# A nanobody interface with a TLP18.3, Psb32 and MOLO-1 family protein

The target was a Propionibacteriales protein annotated as TLP18.3, Psb32 and MOLO-1 founding protein of phosphatase, possibly a single domain of it. Its site combined strands, helices and adjoining loops. All structures and binding changes were computed, and none was checked experimentally.

Target sequence: MAVGDTFGPRERSEIERAVRVAEQISGLPFSAYVGPSEGDARLFAERLHAGLPNAPHSVLVLVDPVHHLVEVVTGTEARRVLSDTDCELVVLAMRSAFADGDLVGGLVAGLQQLGDHARQPRTVHTDEE

Starting nanobody, 121 residues: QVQLVETGGGLVQPGGSLRLSCAASGFTFSKHIMGWARQVPGKGLEWVSYILGGLPFYYQDSVKGRFTISRDNAKSTVYLQMNSLKPEDTAVYYCATSSDLDTSLDAFDSWGQGTQVTVSS

Here is the predicted structure of the unmutated complex.
């Protein structure tokens, strides 16, 4: 799969749907970037994340397919429900899928897993119910 | 010289649809961030959506699920498909771009003249 500007409509729709589902499940804003990183991939991902309007609650997934890099950046509030360990496990799973040549599938599954890990427990206001 | 020309605005009833287009020239389109911002009457300029790499990167909460940003690099054009329009979507919509991969509003250095969208009965 070519990087960035050559995504087909179906592939883009699958990724966009995965982002929306992750947001619905978690209540957190999600963003995905697939393309070349500028400089160090982690620092680049952090810069993109910092520019988001609701950065403290936001989750960013960056994939650089040319350099085979994956980064997940969470804001300070997002980190309360989506731990670094959860993110590390998802990153490893995505890297494995990318190594097998399944960029879109790996990213979609990764977004779903992040959303699932960040799912808020149901809150019961009274035990009578 | 960078030029951005918006088209597709107009008057539409609530629940209707419009598709905005922004034709770009004077730069390497495929390497730029492209975005749509709007000036709502009585409010400041706000991001609606922007596209980074090959994917939509940001949508304002009020438009998620209703608006879709896309780009066609072969035509050097960015689009905003607006469905299920509401009166609160009434605004002047601006196309914007940046060569820098900084998504802050201040990093966008070129803007179009804007196109009016009016959603009214």
């Amino acid at each position: 799969m070519a990087v960035g500007d050559t995504f087909g409509p179906r592939e883009r729709s699958e990724i966009e749907r995965a982002v929306r589902v992750a947001e619905q499940i978690s209540g957190l804003p999600f963003s995905a970037y697939v393309g070349p990183s500028e400089g160090d991939a982690r620092l680049f991902a952090e810069r993109l994340h910092a520019g988001l309007p609701n950065a403290p609650h936001s989750v960013l997934v960056l994939v650089d397919p040319v350099h085979h890099l994956v980064e997940v950046v969470t804001g300070t509030e997002a980190r309360r429900v989506l731990s670094d360990t959860d993110c590390e496990l998802v990153v490893l799973a995505m890297r494995s899928a990318f190594a097998d040549g399944d960029l879109v599938g790996g990213l979609v599954a990764g977004l779903q897993q992040l959303g699932d890990h960040a799912r808020q427990p149901r809150t019961v206001h009274t035990d009578e119910e | 010289q960078v030029q951005l020309v918006e088209t597709g605005g107009g008057l539409v009833q609530p629940g209707g649809s419009l598709r905005l287009s922004c034709a770009a020239s004077g730069f390497t389109f495929s390497k730029h961030i492209m975005g749509w911002a709007r000036q709502v009457p009585g409010k400041g300029l706000e991001w609606v959506s922007y596209i980074l790499g090959g994917l939509p990167f940001y949508y304002q909460d009020s438009v998620k699920g209703r608006f879709t940003i896309s780009r066609d690099n072969a035509k050097s054009t960015v689009y905003l498909q607006m469905n299920s329009l509401k009166p609160e979507d009434t605004a002047v919509y601006y196309c914007a771009t940046s060569s820098d991969l900084d998504t802050s509003l201040d990093a966008f250095d070129s803007w179009g003249q804007g196109t009016q969208v009016t959603v009214s009965s």

Numbering is sequential along each chain rather than following an antibody scheme. Every mutant was built on, and compared with, the best design so far.

## The central strand and neighbouring helices

The complex with methionine in place of binder Leu52 and glutamate in place of Thr103 was predicted to be far looser. Leucine had rested against target Tyr33 and Leu48, while threonine grazed Leu48, Gly51 and Leu52. The mutant could not be placed reliably. A more flexible chain or a new charge may have suited this nonpolar patch poorly, and the starting design was kept.

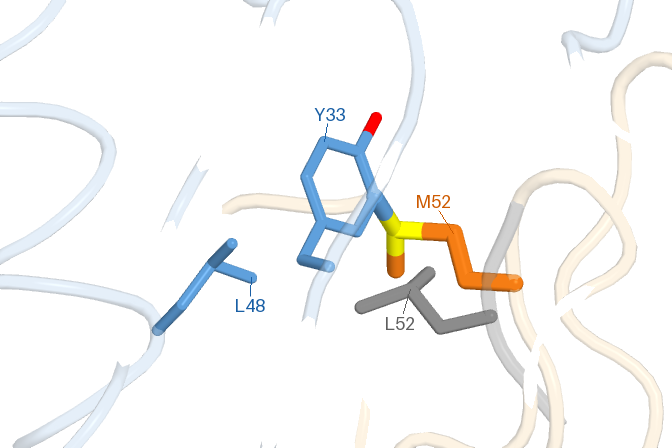
Methionine in place of binder Leu52 near target Tyr33 and Leu48, with the old side chain gray, the new one orange and target residues blue. Each close-up shows one of several predicted models, with close polar atoms joined by dashes; the text follows the consensus of the predictions, so the two can differ.

Phenylalanine in place of binder Pro56, with isoleucine in place of Phe57, gave a large predicted affinity loss. Proline had touched target Glu16. Phe57 had made a backbone hydrogen bond to target Ser31 and covered Ser31, Ala32, Tyr33, Leu48, Leu52 and Leu60. No dependable arrangement emerged, perhaps because CDR2 lost both a rigid residue and a broad ring.

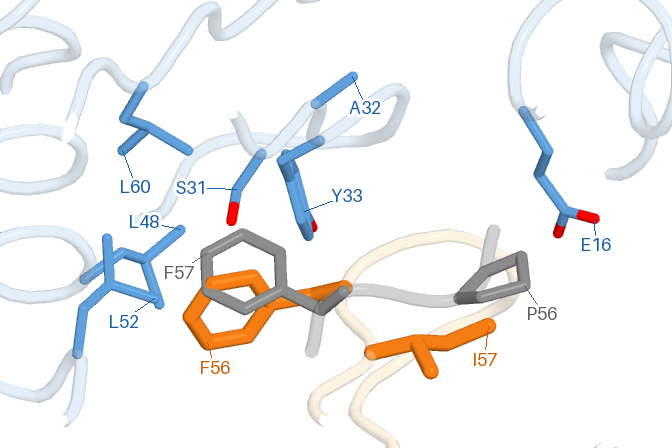
Phenylalanine in place of binder Pro56 and isoleucine in place of Phe57, near target Glu16, Ser31, Tyr33 and Leu48.

With tyrosine in place of binder Leu52 and leucine in place of Gly54, the target was expected to be held far more weakly. Leu52 had met target Tyr33 and Leu48, and Gly54 had brushed Gly4, Arg12 and Val34. The added bulk may have crowded the loop, but the model was too uncertain to show this.

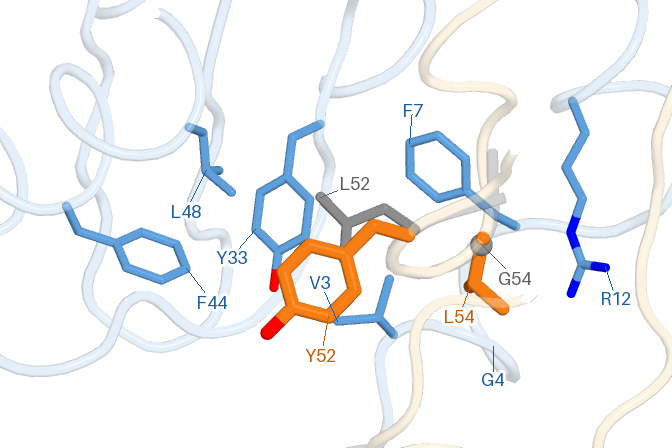
Tyrosine in place of binder Leu52 and leucine in place of Gly54, near target Arg12, Tyr33 and Leu48.

Given glycine in place of Ser30 and glutamine in place of Leu101, the binder was predicted to bind less readily. Position 30, in CDR1, had no stable contact either way. Glutamine in CDR3 still met target Phe44, although a polar amide may be a poorer partner for that ring than leucine.

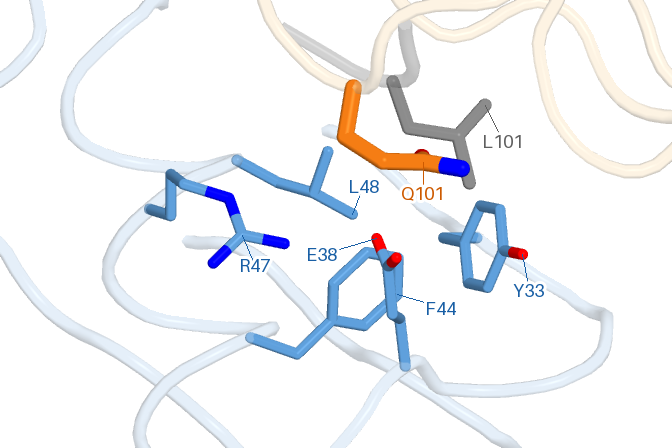
Glutamine in place of binder Leu101, near target Phe44.

The complex with tyrosine in place of binder Gly53 and leucine in place of Tyr58 was likely much looser. Glycine had lightly touched target Gly4, Tyr33 and Val34, and Tyr58 had lain against Pro53. The mutant's position was unresolved. Aromatic rings pair well with proline, so losing that pairing may have contributed.

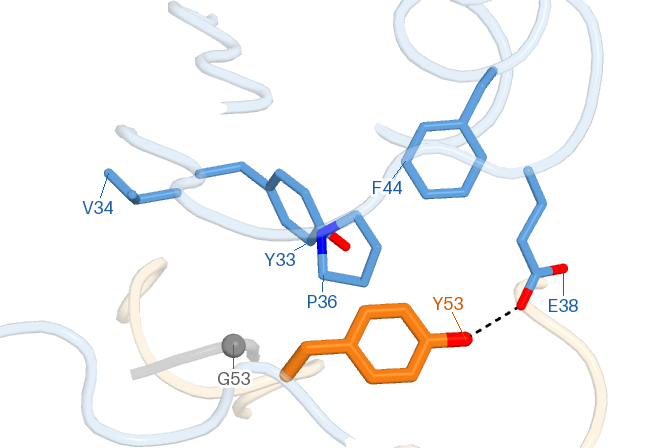
Tyrosine in place of binder Gly53, near target Tyr33, Val34 and Pro36.

## The flanks of the CDR2 site

Tryptophan in place of binder Tyr50, with phenylalanine in place of Leu55, gave a predicted affinity gain. Tyrosine had only skimmed target Gly51, Leu52 and Pro53, whereas tryptophan settled against them. Phe55 retained leucine's contacts with target Arg12, Ile15 and Val34 and exchanged Ala32 for Phe7. Larger rings plausibly covered both patches more fully, though their contributions could not be separated. This mutant became the best design so far, and both mutations were carried forward.

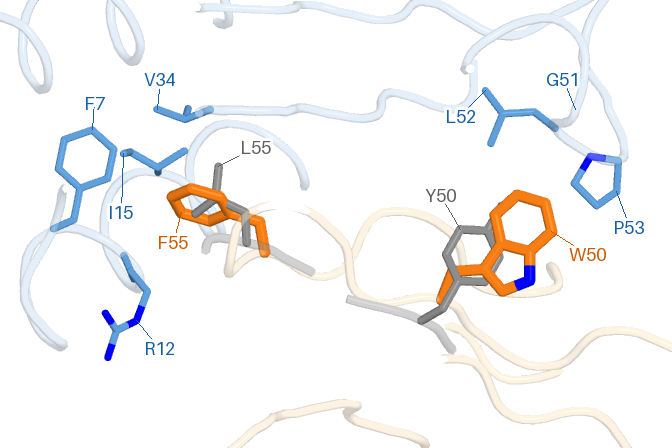
Tryptophan in place of binder Tyr50 and phenylalanine in place of Leu55, near target Phe7, Ile15, Leu52 and Pro53.

With glycine in place of binder Asp100 and isoleucine in place of Leu101, the target was expected to be held more weakly. The faint contact of Asp100 with target Glu38 disappeared. Leu101 had by now spanned target Glu38 and Phe44, while isoleucine met Phe44, Arg47 and Leu48. These new contacts apparently did not offset the altered side-chain shape or a more flexible loop.

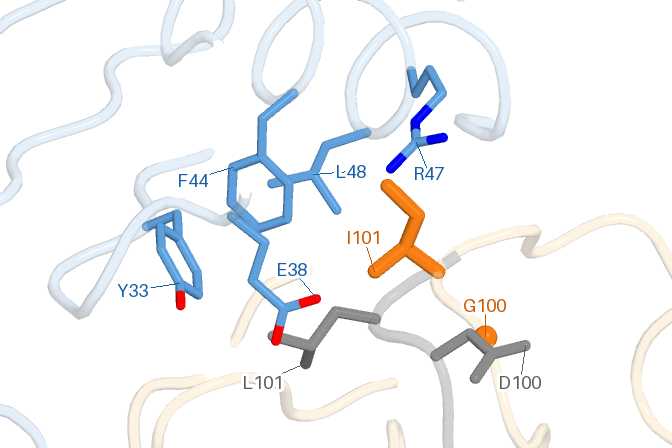
Glycine in place of binder Asp100 and isoleucine in place of Leu101, near target Glu38, Phe44, Arg47 and Leu48.

Carrying valine in place of Phe57 and leucine in place of Tyr58, the binder was predicted to bind far less readily. The two rings had covered the target from Ser31 and Tyr33 across to Leu52 and Pro53. Smaller aliphatic chains probably could not span that surface, and no trustworthy placement was found.

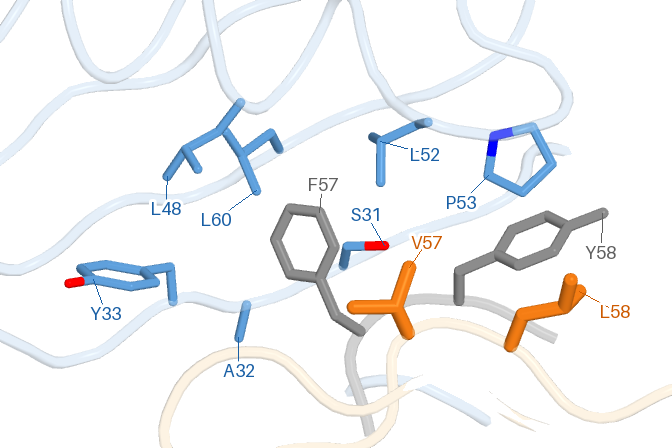
Valine in place of binder Phe57 and leucine in place of Tyr58, near target Tyr33, Leu48, Leu52 and Pro53.

The complex with tyrosine in place of binder Trp50 and glycine in place of Phe55 was predicted to be far looser, and its geometry was uncertain. Tyrosine had been compatible with the starting complex. Suspicion therefore fell more on glycine, which left no side chain to meet target Phe7, Arg12, Ile15 and Val34.

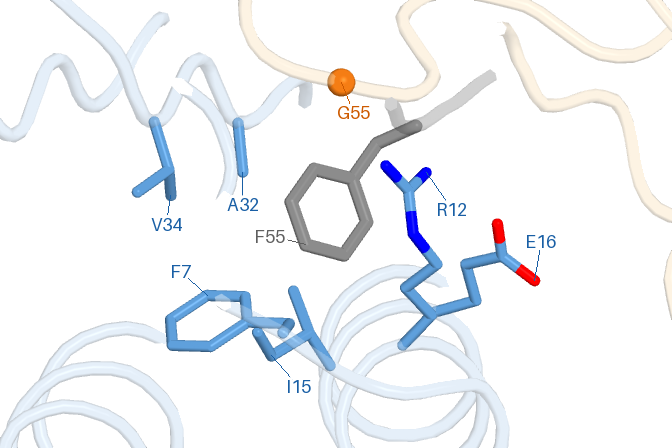
Glycine in place of binder Phe55, near target Phe7, Arg12, Ile15 and Val34.

Tyrosine in place of binder Gly53, with leucine in place of Phe57, gave a large predicted affinity loss and no settled arrangement. Gly53 had lain near target Val3, Gly4, Tyr33 and Val34. Leucine, like isoleucine and valine, lacked the flat face that Phe57 offered the surface around target Tyr33, but tyrosine could equally have been responsible.

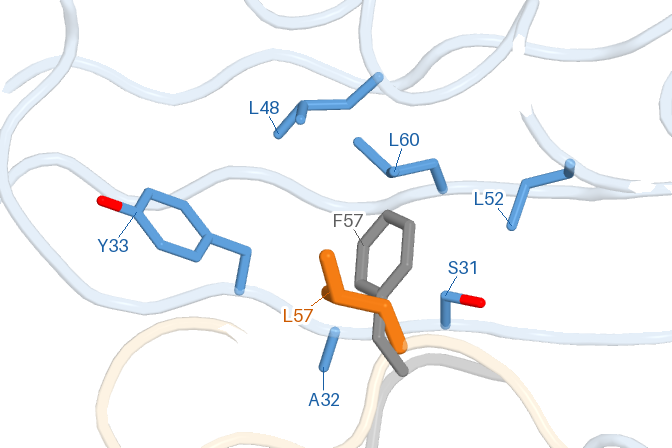
Leucine in place of binder Phe57, near target Ser31, Tyr33, Leu48 and Leu60.

With tryptophan in place of binder Pro56 and asparagine in place of Asp100, the target was expected to be held much more weakly. The original residues had touched target Glu16 and, faintly, Glu38. The mutant could not be positioned with confidence. As with phenylalanine earlier, a large ring at position 56 may have disrupted a turn shaped by proline.

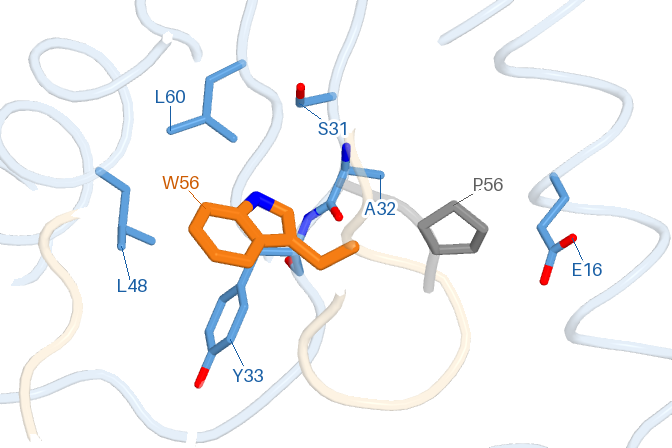
Tryptophan in place of binder Pro56 near target Glu16, with the mutant laid onto the earlier design's pose.

## The Phe44 helix and surrounding loops

Given isoleucine in place of Leu101 and asparagine in place of Thr103, the binder was predicted to bind less readily. Isoleucine kept target Phe44 but again lost Glu38. Thr103 had been hydrogen-bonded to the backbone of target Leu48 and had rested against Gly51, whereas asparagine made no lasting contact. Binder Leu105 moved against Leu48 and Gly51, seemingly without making up the difference.

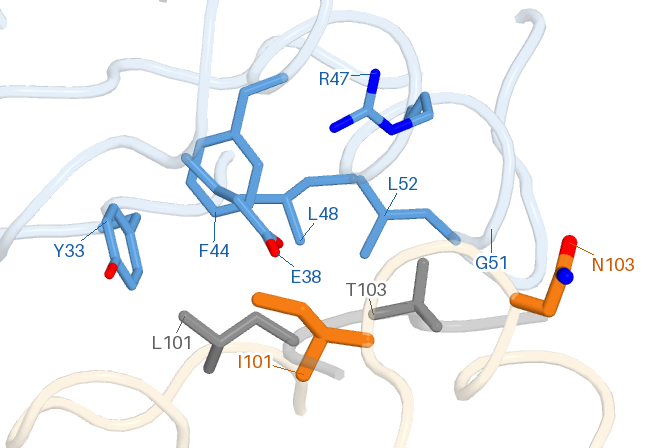
Isoleucine in place of binder Leu101 and asparagine in place of Thr103, near target Glu38, Phe44, Leu48 and Gly51.

The complex with tyrosine in place of binder Trp50 and glycine in place of Leu101 was likely far looser. The mutations shrank the ring facing target Gly51, Leu52 and Pro53 and removed the side chain covering Glu38 and Phe44. Thinning two separate patches could explain why no reliable complex was obtained.

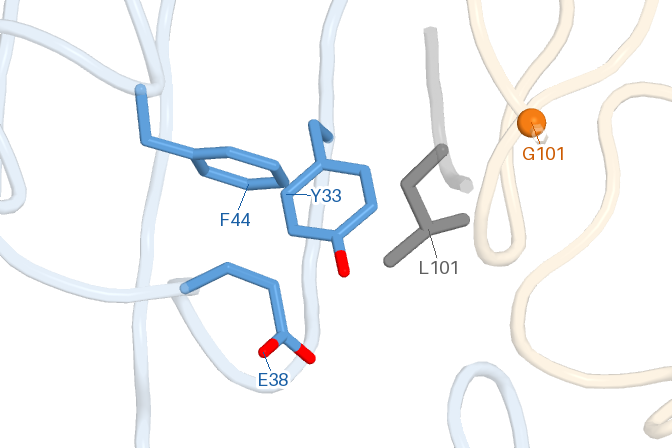
Glycine in place of binder Leu101, near target Tyr33, Glu38 and Phe44.

Phenylalanine in place of binder Gly53, with lysine in place of Thr103, gave a large predicted affinity loss. Placement was again uncertain. A rigid ring may have fitted poorly beside target Tyr33 and Val34, and lysine lacked the short hydroxyl-bearing side chain with which threonine could reach the Leu48 backbone.

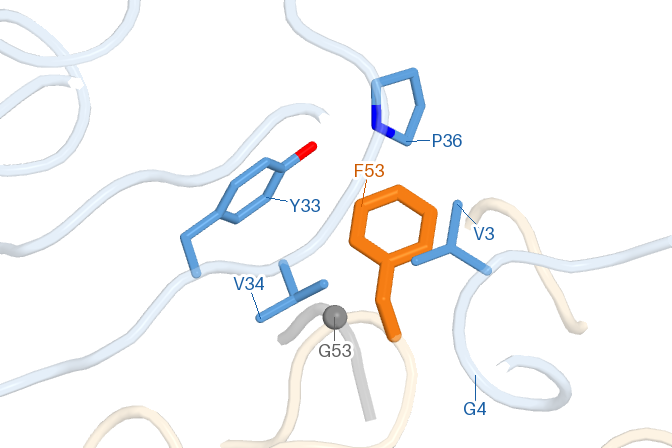
Phenylalanine in place of binder Gly53, near target Val3, Gly4, Tyr33 and Val34.

With phenylalanine in place of binder Ser30 and asparagine in place of Asp100, the target was expected to be held far more weakly. Serine had grazed target Ala2 and Val3, and aspartate had grazed Glu38. Neither replacement made a stable contact, but such small changes did not explain so large an effect.

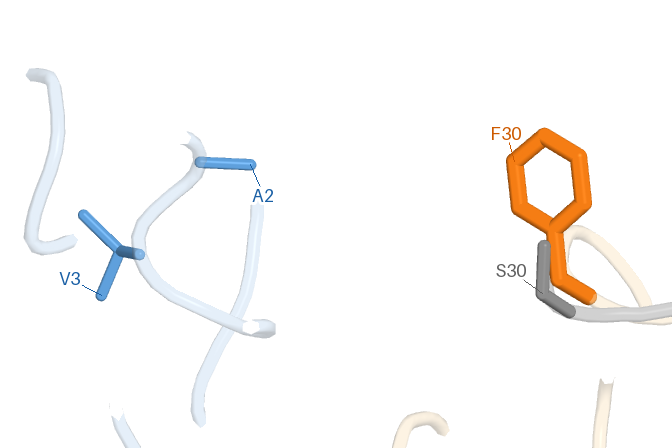
Phenylalanine in place of binder Ser30, near target Ala2 and Val3.

Carrying tyrosine in place of Trp50 and glycine in place of Leu52, the binder was predicted to bind much less readily. Tyrosine kept target Leu52 but lost Gly51 and Pro53. Glycine lost target Leu48 and only brushed Tyr33. Binder Phe55 also traded target Phe7 for Ala32, and Phe57 lost target Leu52, suggesting that the smaller residues loosened the whole hydrophobic cluster.

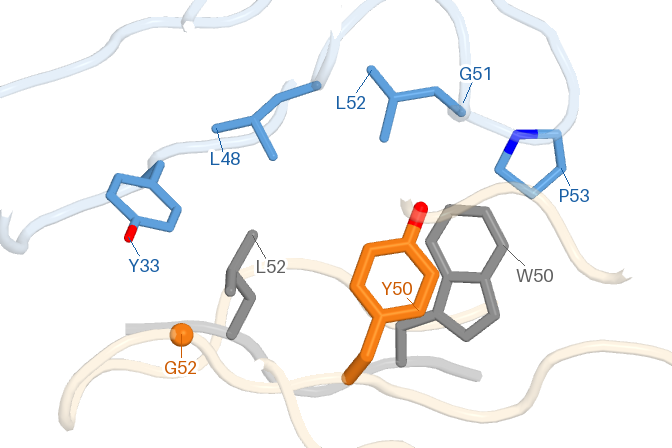
Tyrosine in place of binder Trp50 and glycine in place of Leu52, near target Tyr33, Leu48, Gly51, Leu52 and Pro53.

The complex with aspartate in place of binder Ser30 and arginine in place of Gly53 was likely tighter. Asp30 made no lasting contact. Where glycine had only skimmed the target, Arg53 lay along Pro36 and Glu38, hydrogen-bonded to the Pro36 backbone and formed a salt bridge with Glu38. A flexible, positive side chain plausibly suited this acidic loop better than the rings tried earlier, although arginine was not tested alone.

The binder also shifted. Its Leu52 exchanged target Leu48 for Phe44, and its Phe55 gained Tyr33. Binder Trp50 lost target Pro53, Pro56 lost Glu16, and Asp61 approached the like-charged target Glu23. Both mutations were kept.

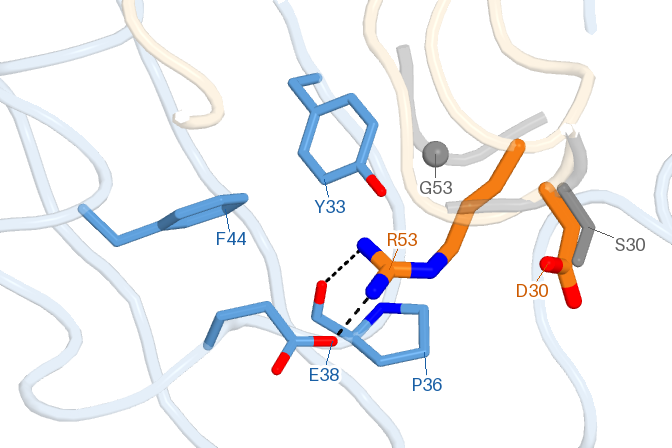
Arginine in place of binder Gly53 and aspartate in place of Ser30, with target Tyr33, Pro36, Glu38 and Phe44 and the old binder laid onto the new pose.

## The complete interface

The best design overall carried Asp30, Trp50, Arg53 and Phe55. It was predicted to bind far more tightly than the starting nanobody, with a confidently modelled interface.

Final sequence: QVQLVETGGGLVQPGGSLRLSCAASGFTFDKHIMGWARQVPGKGLEWVSWILRGFPFYYQDSVKGRFTISRDNAKSTVYLQMNSLKPEDTAVYYCATSSDLDTSLDAFDSWGQGTQVTVSS

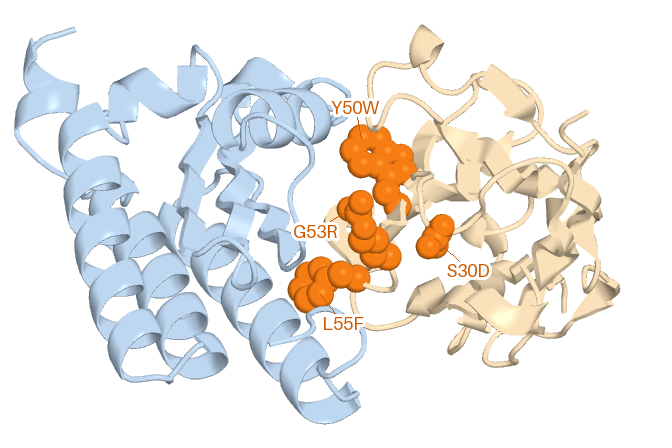
The final complex, with the target pale blue, the binder pale orange and side chains differing from the start shown as orange spheres.

Because mutations came in pairs, preferences at single positions remained inferences. The predictions favored a hydrophobic, largely aromatic CDR2. Binder Trp50 and Tyr58 covered the target's Gly51 to Pro53 loop, and Phe55 met Phe7, Arg12, Ile15, Tyr33 and Val34. Binder Leu52 lay against target Tyr33 and Phe44, while Phe57 covered Tyr33 and Leu48 and hydrogen-bonded through its backbone to Ser31.

Around this core, the models favored arginine at binder position 53 for target Glu38, leucine at 101 for Phe44, and threonine at 103 for hydrogen bonds to the backbone of Arg47, Leu48 and Gly51. Framework Lys64 retained its salt bridge with target Glu23. The predictions argued against shrinking the hydrophobic side chains, placing rings at binder positions 53 or 56, enlarging Gly54, or replacing Leu52, Asp100, Leu101 or Thr103 with the alternatives tried.